Side-chain swaps in a minibinder for the exodeoxyribonuclease 7 small subunit

The starting design is a 71-residue minibinder that lays its first helix along the helices of the Orientia exodeoxyribonuclease 7 small subunit, with its second helix covering one end of the site. All structures and binding outcomes here are computed predictions, not measurements.

Target sequence: MNKEKSIDDMSFEEALNELEQIVKIVDSGQEKLEDIIKAFERGAALKKHCEKKLSEAKFRIEKVVNDNANNVSSTEVKL

Starting design: PDMSGLSPREQELVLIEMPRERLDAMVRKMRRAPVLRFGGPGAARFLRVAARVVPDPEIIREGQQLHADMQ

Predicted structure:
């Protein structure tokens, strides 16, 4: 019995790669509608996780920029 | 000096905006391909589920439009 990795534990790249596989499944034309619906539900969860990771990354980038601006203002005479 | 030679806006584009655009494109394809493939009643079933899972006004409107077209 294989252990599925929890979406919450995935990196952004891991989640994006699985989402890409889901898109290929949906686009392939081989699966039944019910299987496509299940894949879409998992894809939606992966999308939410990806969005969370992007939001966290954006917050960290903005925090670093603000800290640098303050430090640069404090030490602007440094060449 | 500056960080890695990229402005804060350029860093955001590379680390946030570009991956976000790729994510959105994949989600659009995942959403739209079943509608195109199954048509009519199958598409309506899919869109009803999709609207519950991803409450997006665009998905809801598309499902309503398809339902109206089947009248």
């Amino acid at each position: 019995m294989n252990k599925e990795k929890s979406i919450d534990d995935m990196s952004f790249e891991e989640a994006l790669n699985e989402l890409e596989q889901i898109v290929k499944i949906v686009d392939s034309g081989q699966e039944k509608l019910e299987d496509i619906i299940k894949a879409f539900e998992r894809g939606a969860a992966l999308k939410k996780h990806c969005e969370k990771k992007l939001s966290e990354a954006k917050f960290r980038i903005e925090k670093v920029v603000n800290d640098n601006a303050n430090n640069v203002s404090s030490t602007e005479v440094k060449l | 000096p500056d960080m890695s030679g990229l402005s804060p806006r350029e860093q955001e584009l590379v680390l946030i905006e570009m991956p976000r655009e790729r994510l959105d494109a994949m989600v659009r394809k995942m959403r739209r391909a079943p509608v195109l493939r199954f048509g009519g009643p199958g598409a309506a079933r899919f869109l009803r589920v999709a609207a519950r899972v991803v409450p997006d006004p665009e998905i809801i409107r598309e499902g309503q439009q398809l339902h109206a077209d089947m009248q």

The binder's first helix follows a largely hydrophobic strip from target I61 and L54, past V23 and F40, to L33 and I36. Its second helix meets target L33, I37, F40 and E41. Each round applies one or more swaps to the reference, meaning the best binder design so far, and is judged against it.

Round 1 combines R20V and R37V, and predicted binding is weaker. In the starting design, binder R20 lies against target L54, while binder R37 touches target G29 and hydrogen bonds to the backbone of E31. Valine cannot match that reach or side-chain bond, but the variant has no reliable modelled placement, so the cause stays open.

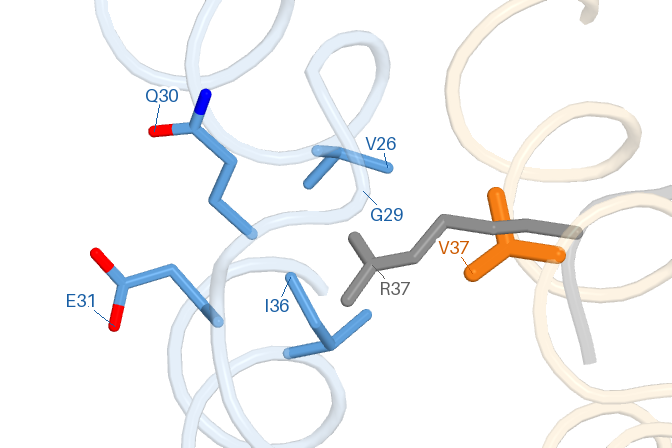
R37V beside target G29, Q30 and E31, with the old side chain gray, the new one orange and target residues blue. Throughout, dashed lines are the polar contacts of just the one model drawn; the description keeps to bonds found in a majority of the models.

Round 2 tries P19A, which is favored by the calculation and becomes the reference. The proline rested on target F12, whereas the alanine meets target L54. Position 19 lies within the binder's first helix, where proline cannot donate a backbone hydrogen bond, so a more regular helix may matter more than the change of partner.

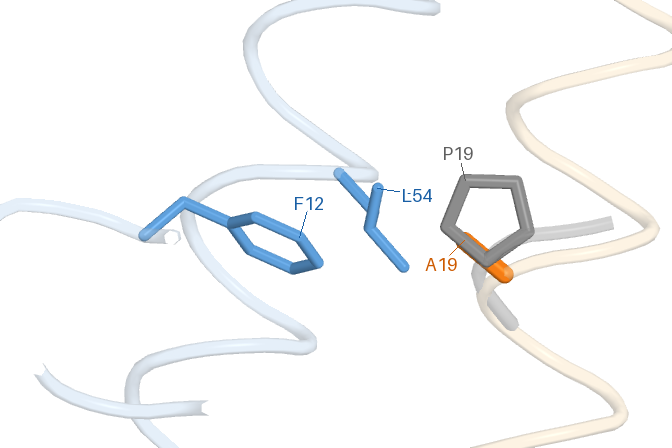
P19A with target F12 and L54.

Round 3 makes A19G, giving a poorer predicted binder. Without the methyl group that met target L54, glycine only grazes that residue and F12. Lost packing and a more flexible helix are both plausible costs, and alanine stays.

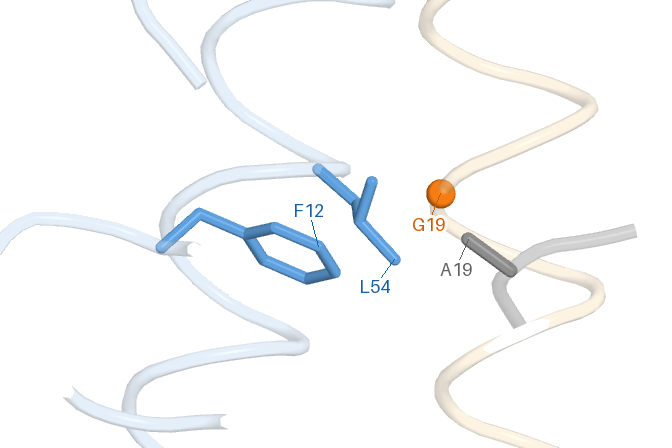
A19G with target F12 and L54.

Round 4 pairs D24N with F38W, and predicted affinity is lower. Asparagine removes a negative charge near target E51 but hardly engages that residue or K47. Tryptophan keeps the phenylalanine's contacts with target L33 and I36 and adds K32. These contacts do not explain the decline, and neither swap is kept.

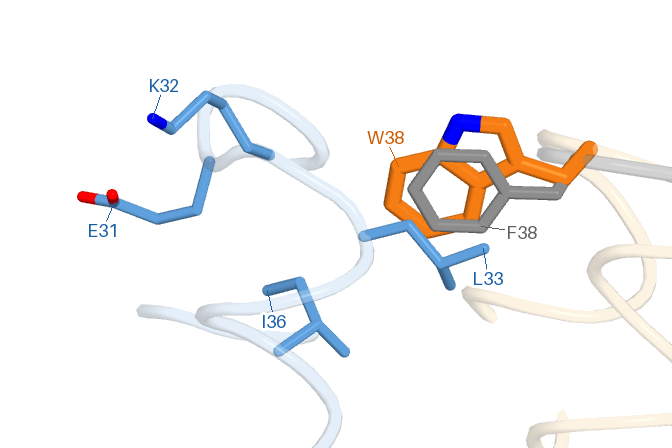
F38W among target E31, K32, L33 and I36.

Round 5 introduces K29M, R37I and V49F, a set that is disfavored by the calculation. Methionine stays against target V23 and D27 but loses the lysine's salt bridge to D27. Isoleucine gives up the arginine's hydrogen bonds to the backbone of target G29 and E31. Phenylalanine touches target I37, where valine also reached E41. The lost polar bonds could be responsible, though no swap is tested alone.

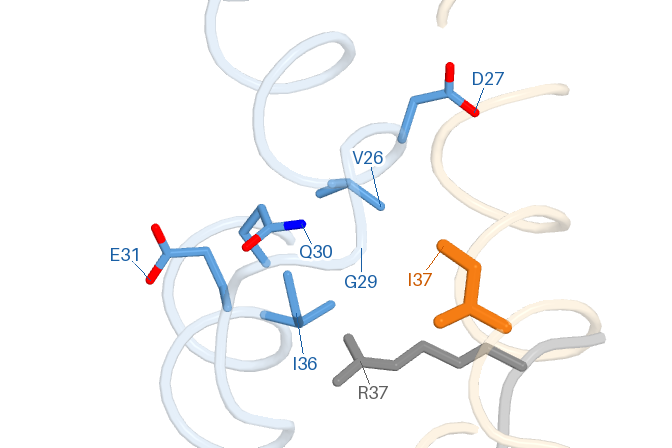
R37I near target D27, G29, Q30 and E31.

Round 6 tests P34I. The design is expected to be a much stronger binder and takes over as the reference. Isoleucine retains the proline's contacts with target V26 and I36 and extends to F40, which binder V27 now touches too. The swap probably helps in two ways, filling a hydrophobic space more fully and removing another proline from the first helix.

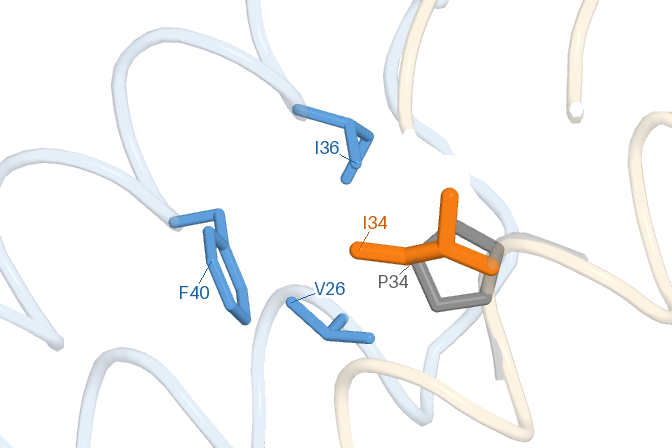
P34I with target V26, I36 and F40.

In round 7, I16R makes predicted binding much weaker. The isoleucine lay against target L54, A57 and K58. Arginine loses that packing and brings its positive charge close to target K58, while binder R9 and L13 also lose contacts. Repulsion may be loosening this end of the helix.

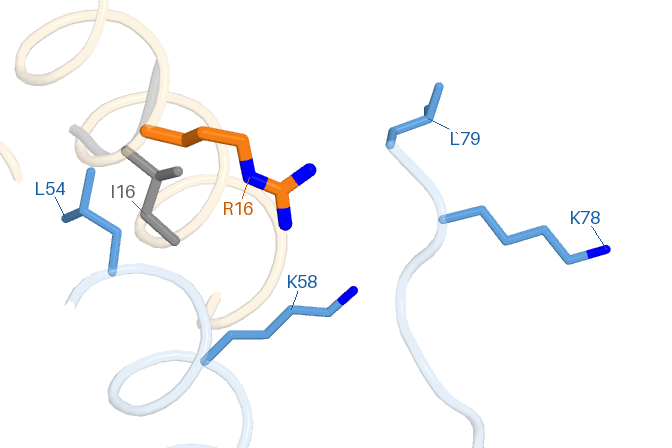
I16R near target L54, K58, K78 and L79, with the old binder laid onto the new pose.

Round 8 brings together R9K, L23E and M26Y, and predicted affinity is far lower. In the reference, binder R9 touches target V64, binder L23 meets target K47 and C50, and binder M26 nestles among target L16, L19, E20 and V23. The variant cannot be placed with confidence. Burying a carboxylate or replacing flexible methionine with a rigid ring could each disrupt the fit, but their effects cannot be separated.

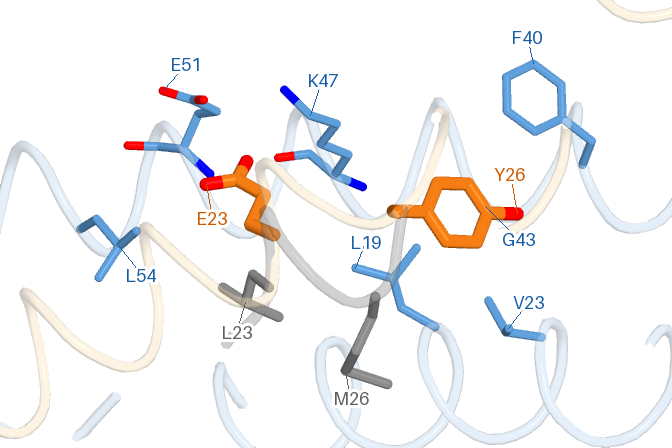
M26Y and L23E with target L19, V23, F40, K47 and E51.

Round 9 combines L13F and I16L, leaving predicted binding about the same and the reference unchanged. At binder position 13, phenylalanine keeps target K58 and I61 and adds E62. At position 16, leucine keeps target A57 and K58 but lets go of L54. Either this region tolerates different hydrophobic shapes or the two effects cancel.

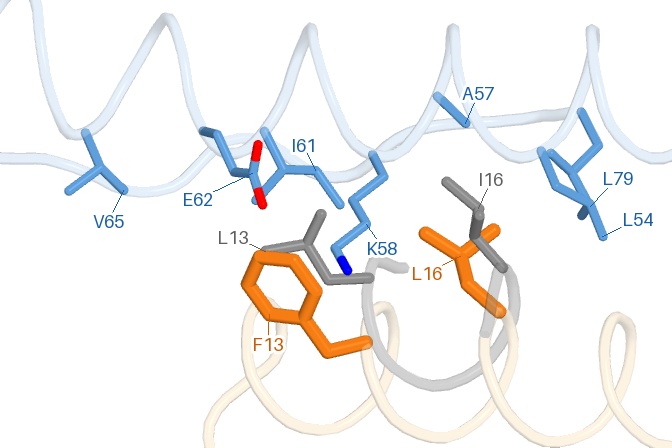
I16L and L13F with target L54, A57, K58, I61 and E62.

Round 10 tries F38L, which yields a much poorer predicted binder. The phenylalanine spanned target L33 and I36, but leucine reaches only L33. Salt bridges from binder K29 to target D27 and from binder R45 to target E34 also disappear, as does the contact of binder F46 with target I37. The ring seems to hold the surrounding interface in place as a smaller aliphatic group cannot.

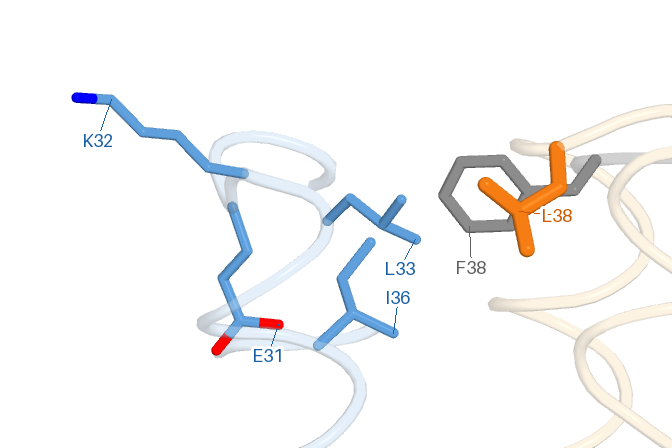
F38L beside target L33 and I36.

With I16N in round 11, predicted affinity is essentially unchanged, and isoleucine stays. Asparagine gives up target A57 and K58 but touches L54 and hydrogen bonds to its backbone, while binder R20 also gains contact with target L54. Since a neutral polar residue is tolerated here, arginine's penalty probably came from its charge or length more than from lost hydrophobicity.

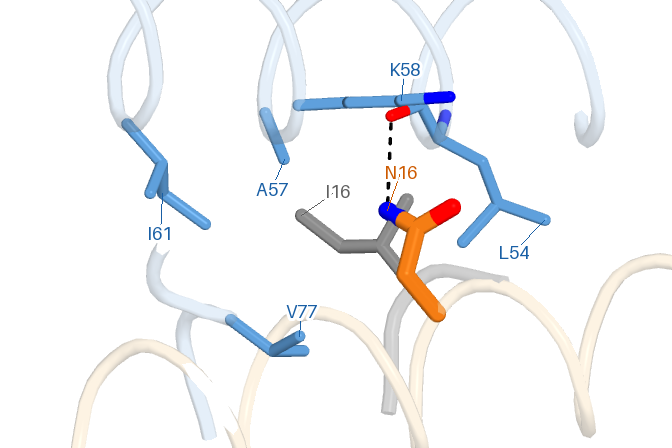
I16N with target L54, A57, K58 and I61.

Round 12 pairs D24Y with R37Y and is strongly disfavored by the calculation. In the reference, binder D24 forms a salt bridge with target K47 despite sitting near E51, and binder R37 bonds to the target loop backbone at G29 and E31. Tyrosines remove both charges and add rigid rings. No dependable arrangement emerges for the variant, so it is unclear which change matters.

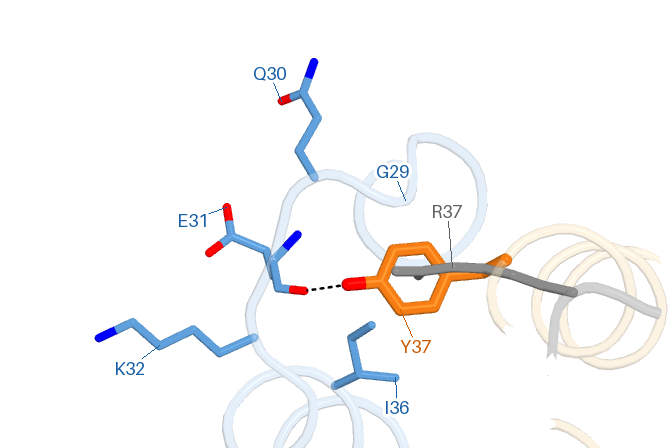
R37Y at target G29, Q30, E31 and K32.

Round 13 makes L15R and V27I. Predicted binding is stronger, and both swaps enter the reference. Neither leucine nor arginine at binder position 15 has a lasting target contact, and isoleucine at 27 meets target F40 and K47 just as valine did. Elsewhere, binder R20 gains target L54, and binder K29 loses its salt bridge to target D27. Snugger filling at 27 or a more polar surface at 15 might help, but the contacts do not settle it.

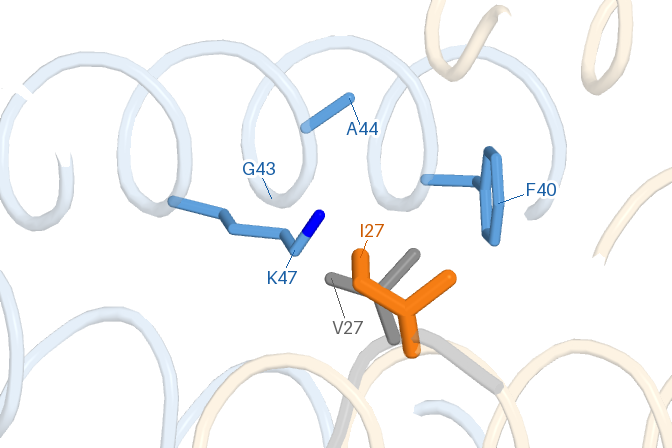
V27I with target F40, G43, A44 and K47.

Round 14 tests A33K, and the result is expected to be a weaker binder. Alanine only brushed target V26 and D27, whereas lysine lies against D27 and forms a salt bridge with it. Binder R20 meanwhile loses target L54. The local contacts do not account for the drop, although a salt bridge often fails to repay the cost of shedding water and fixing a long side chain.

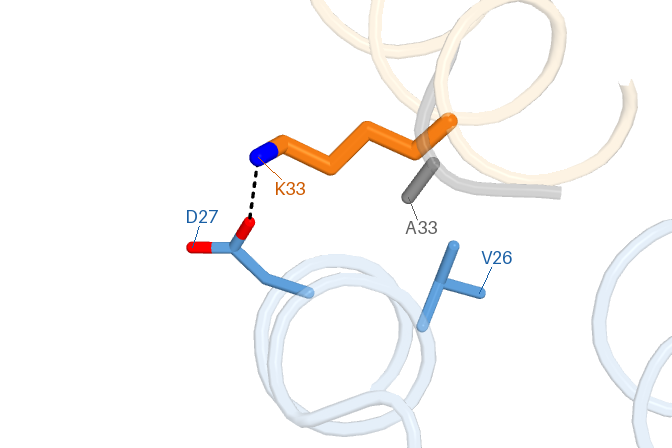
A33K beside target V26 and D27.

Round 15 combines R20Y, L23I and R37E, and predicted affinity is lower. Tyrosine keeps target L54, adds E51 and hydrogen bonds to the backbone of S55. Isoleucine preserves the leucine's contacts with target K47 and C50. Glutamate still touches target G29 but loses the arginine's backbone bonds to G29 and E31. That loss is a plausible cause, since a carboxylate cannot replace arginine as a hydrogen bond donor, but the other swaps may contribute.

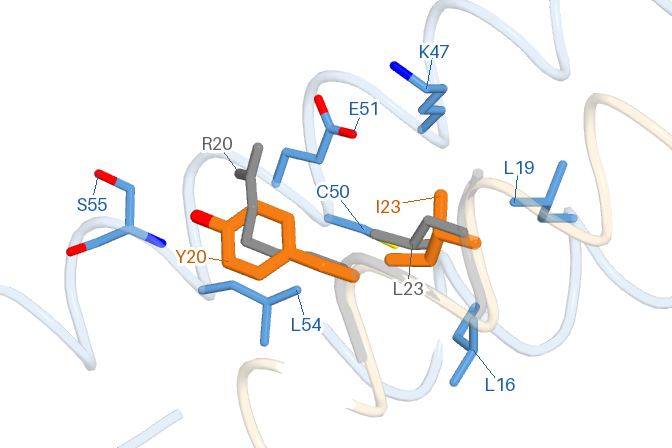
L23I and R20Y with target K47, C50, E51, L54 and S55.

Round 16 introduces K29H, R31I and L36R, producing a better predicted binder that becomes the reference. At binder position 29, the lysine's contact with target V23 gives way to a histidine that touches and hydrogen bonds to target D27. Isoleucine at 31 settles against target F40, which the arginine scarcely reached. Binder position 36 has no persistent target contact before or after. Both the hydrogen bond and the added hydrophobic cover may help, but the gain belongs to the set.

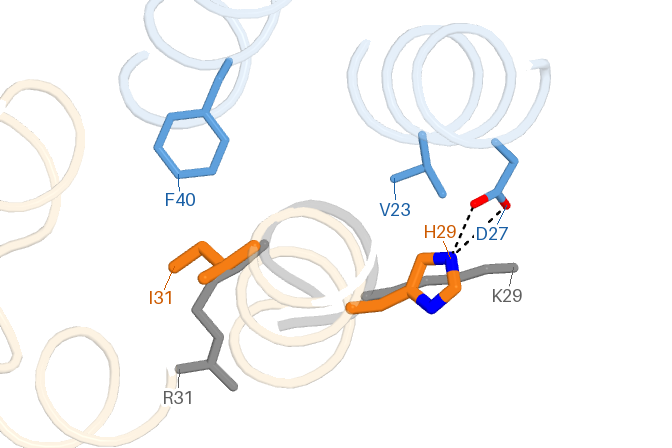
K29H and R31I with target V23, D27 and F40.

Round 17 tries A19V, with little change in predicted binding, so alanine remains. Valine keeps target L54 and adds F12. With alanine and valine comparable, and proline and glycine both behind alanine, this position appears to need a residue compatible with the helix more than it needs extra contact.

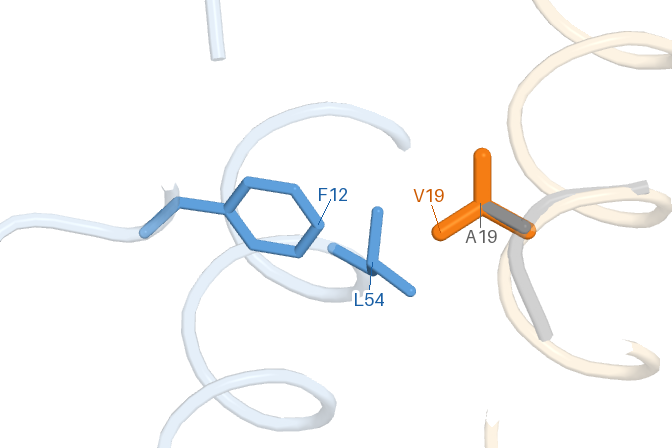
A19V with target F12 and L54.

In round 18, F46Q makes predicted affinity much lower and is not kept. From the binder's second helix, phenylalanine covered target I37 and F40, while glutamine holds only I37. Binder R45 and V49 lose target I37, and the salt bridge from binder R45 to target E34 breaks. New contacts from binder L47 and A50 apparently do not compensate, suggesting that a polar amide suits this hydrophobic patch poorly.

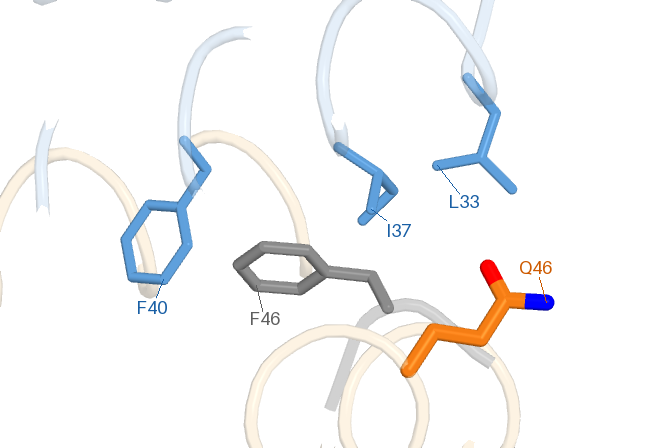
F46Q with target L33, I37 and F40.

The best design overall is the reference from round 16, which carries L15R, P19A, V27I, K29H, R31I, P34I and L36R. It is expected to be a much stronger binder than the starting design, and its interface is predicted with confidence.

Final design: PDMSGLSPREQELVRIEMARERLDAMIRHMIRAIVRRFGGPGAARFLRVAARVVPDPEIIREGQQLHADMQ

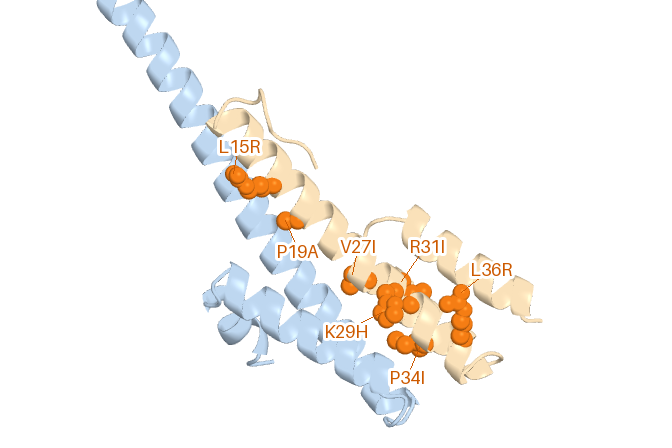
The final complex, with the target pale blue, the binder pale orange and side chains that differ from the start as orange spheres.

Against this target, the predictions favor close hydrophobic cover of the patch formed by target V26, L33, I36, I37 and F40. The clearest evidence supports isoleucine at binder position 34 and phenylalanine at 38 and 46. Binder I27 and I31 add to the cover around target F40, and binder H29 bonds to target D27, although these were favored only within groups of swaps. Binder position 19 does best with alanine or valine.

The favored designs also keep binder L23 and M26 as hydrophobic contacts in the middle of the site, binder D24 near target K47, and binder R37 bonded to the target loop backbone. Every round that replaced one of these lowered predicted affinity, always alongside other swaps. Binder position 16 is more forgiving, accepting asparagine and, in a paired swap, leucine.

On the binder, the predictions argue against proline at 19 or 34, glycine at 19, arginine at 16 beside target K58, leucine at 38, glutamine at 46, and lysine at 33, even though that lysine adds a salt bridge.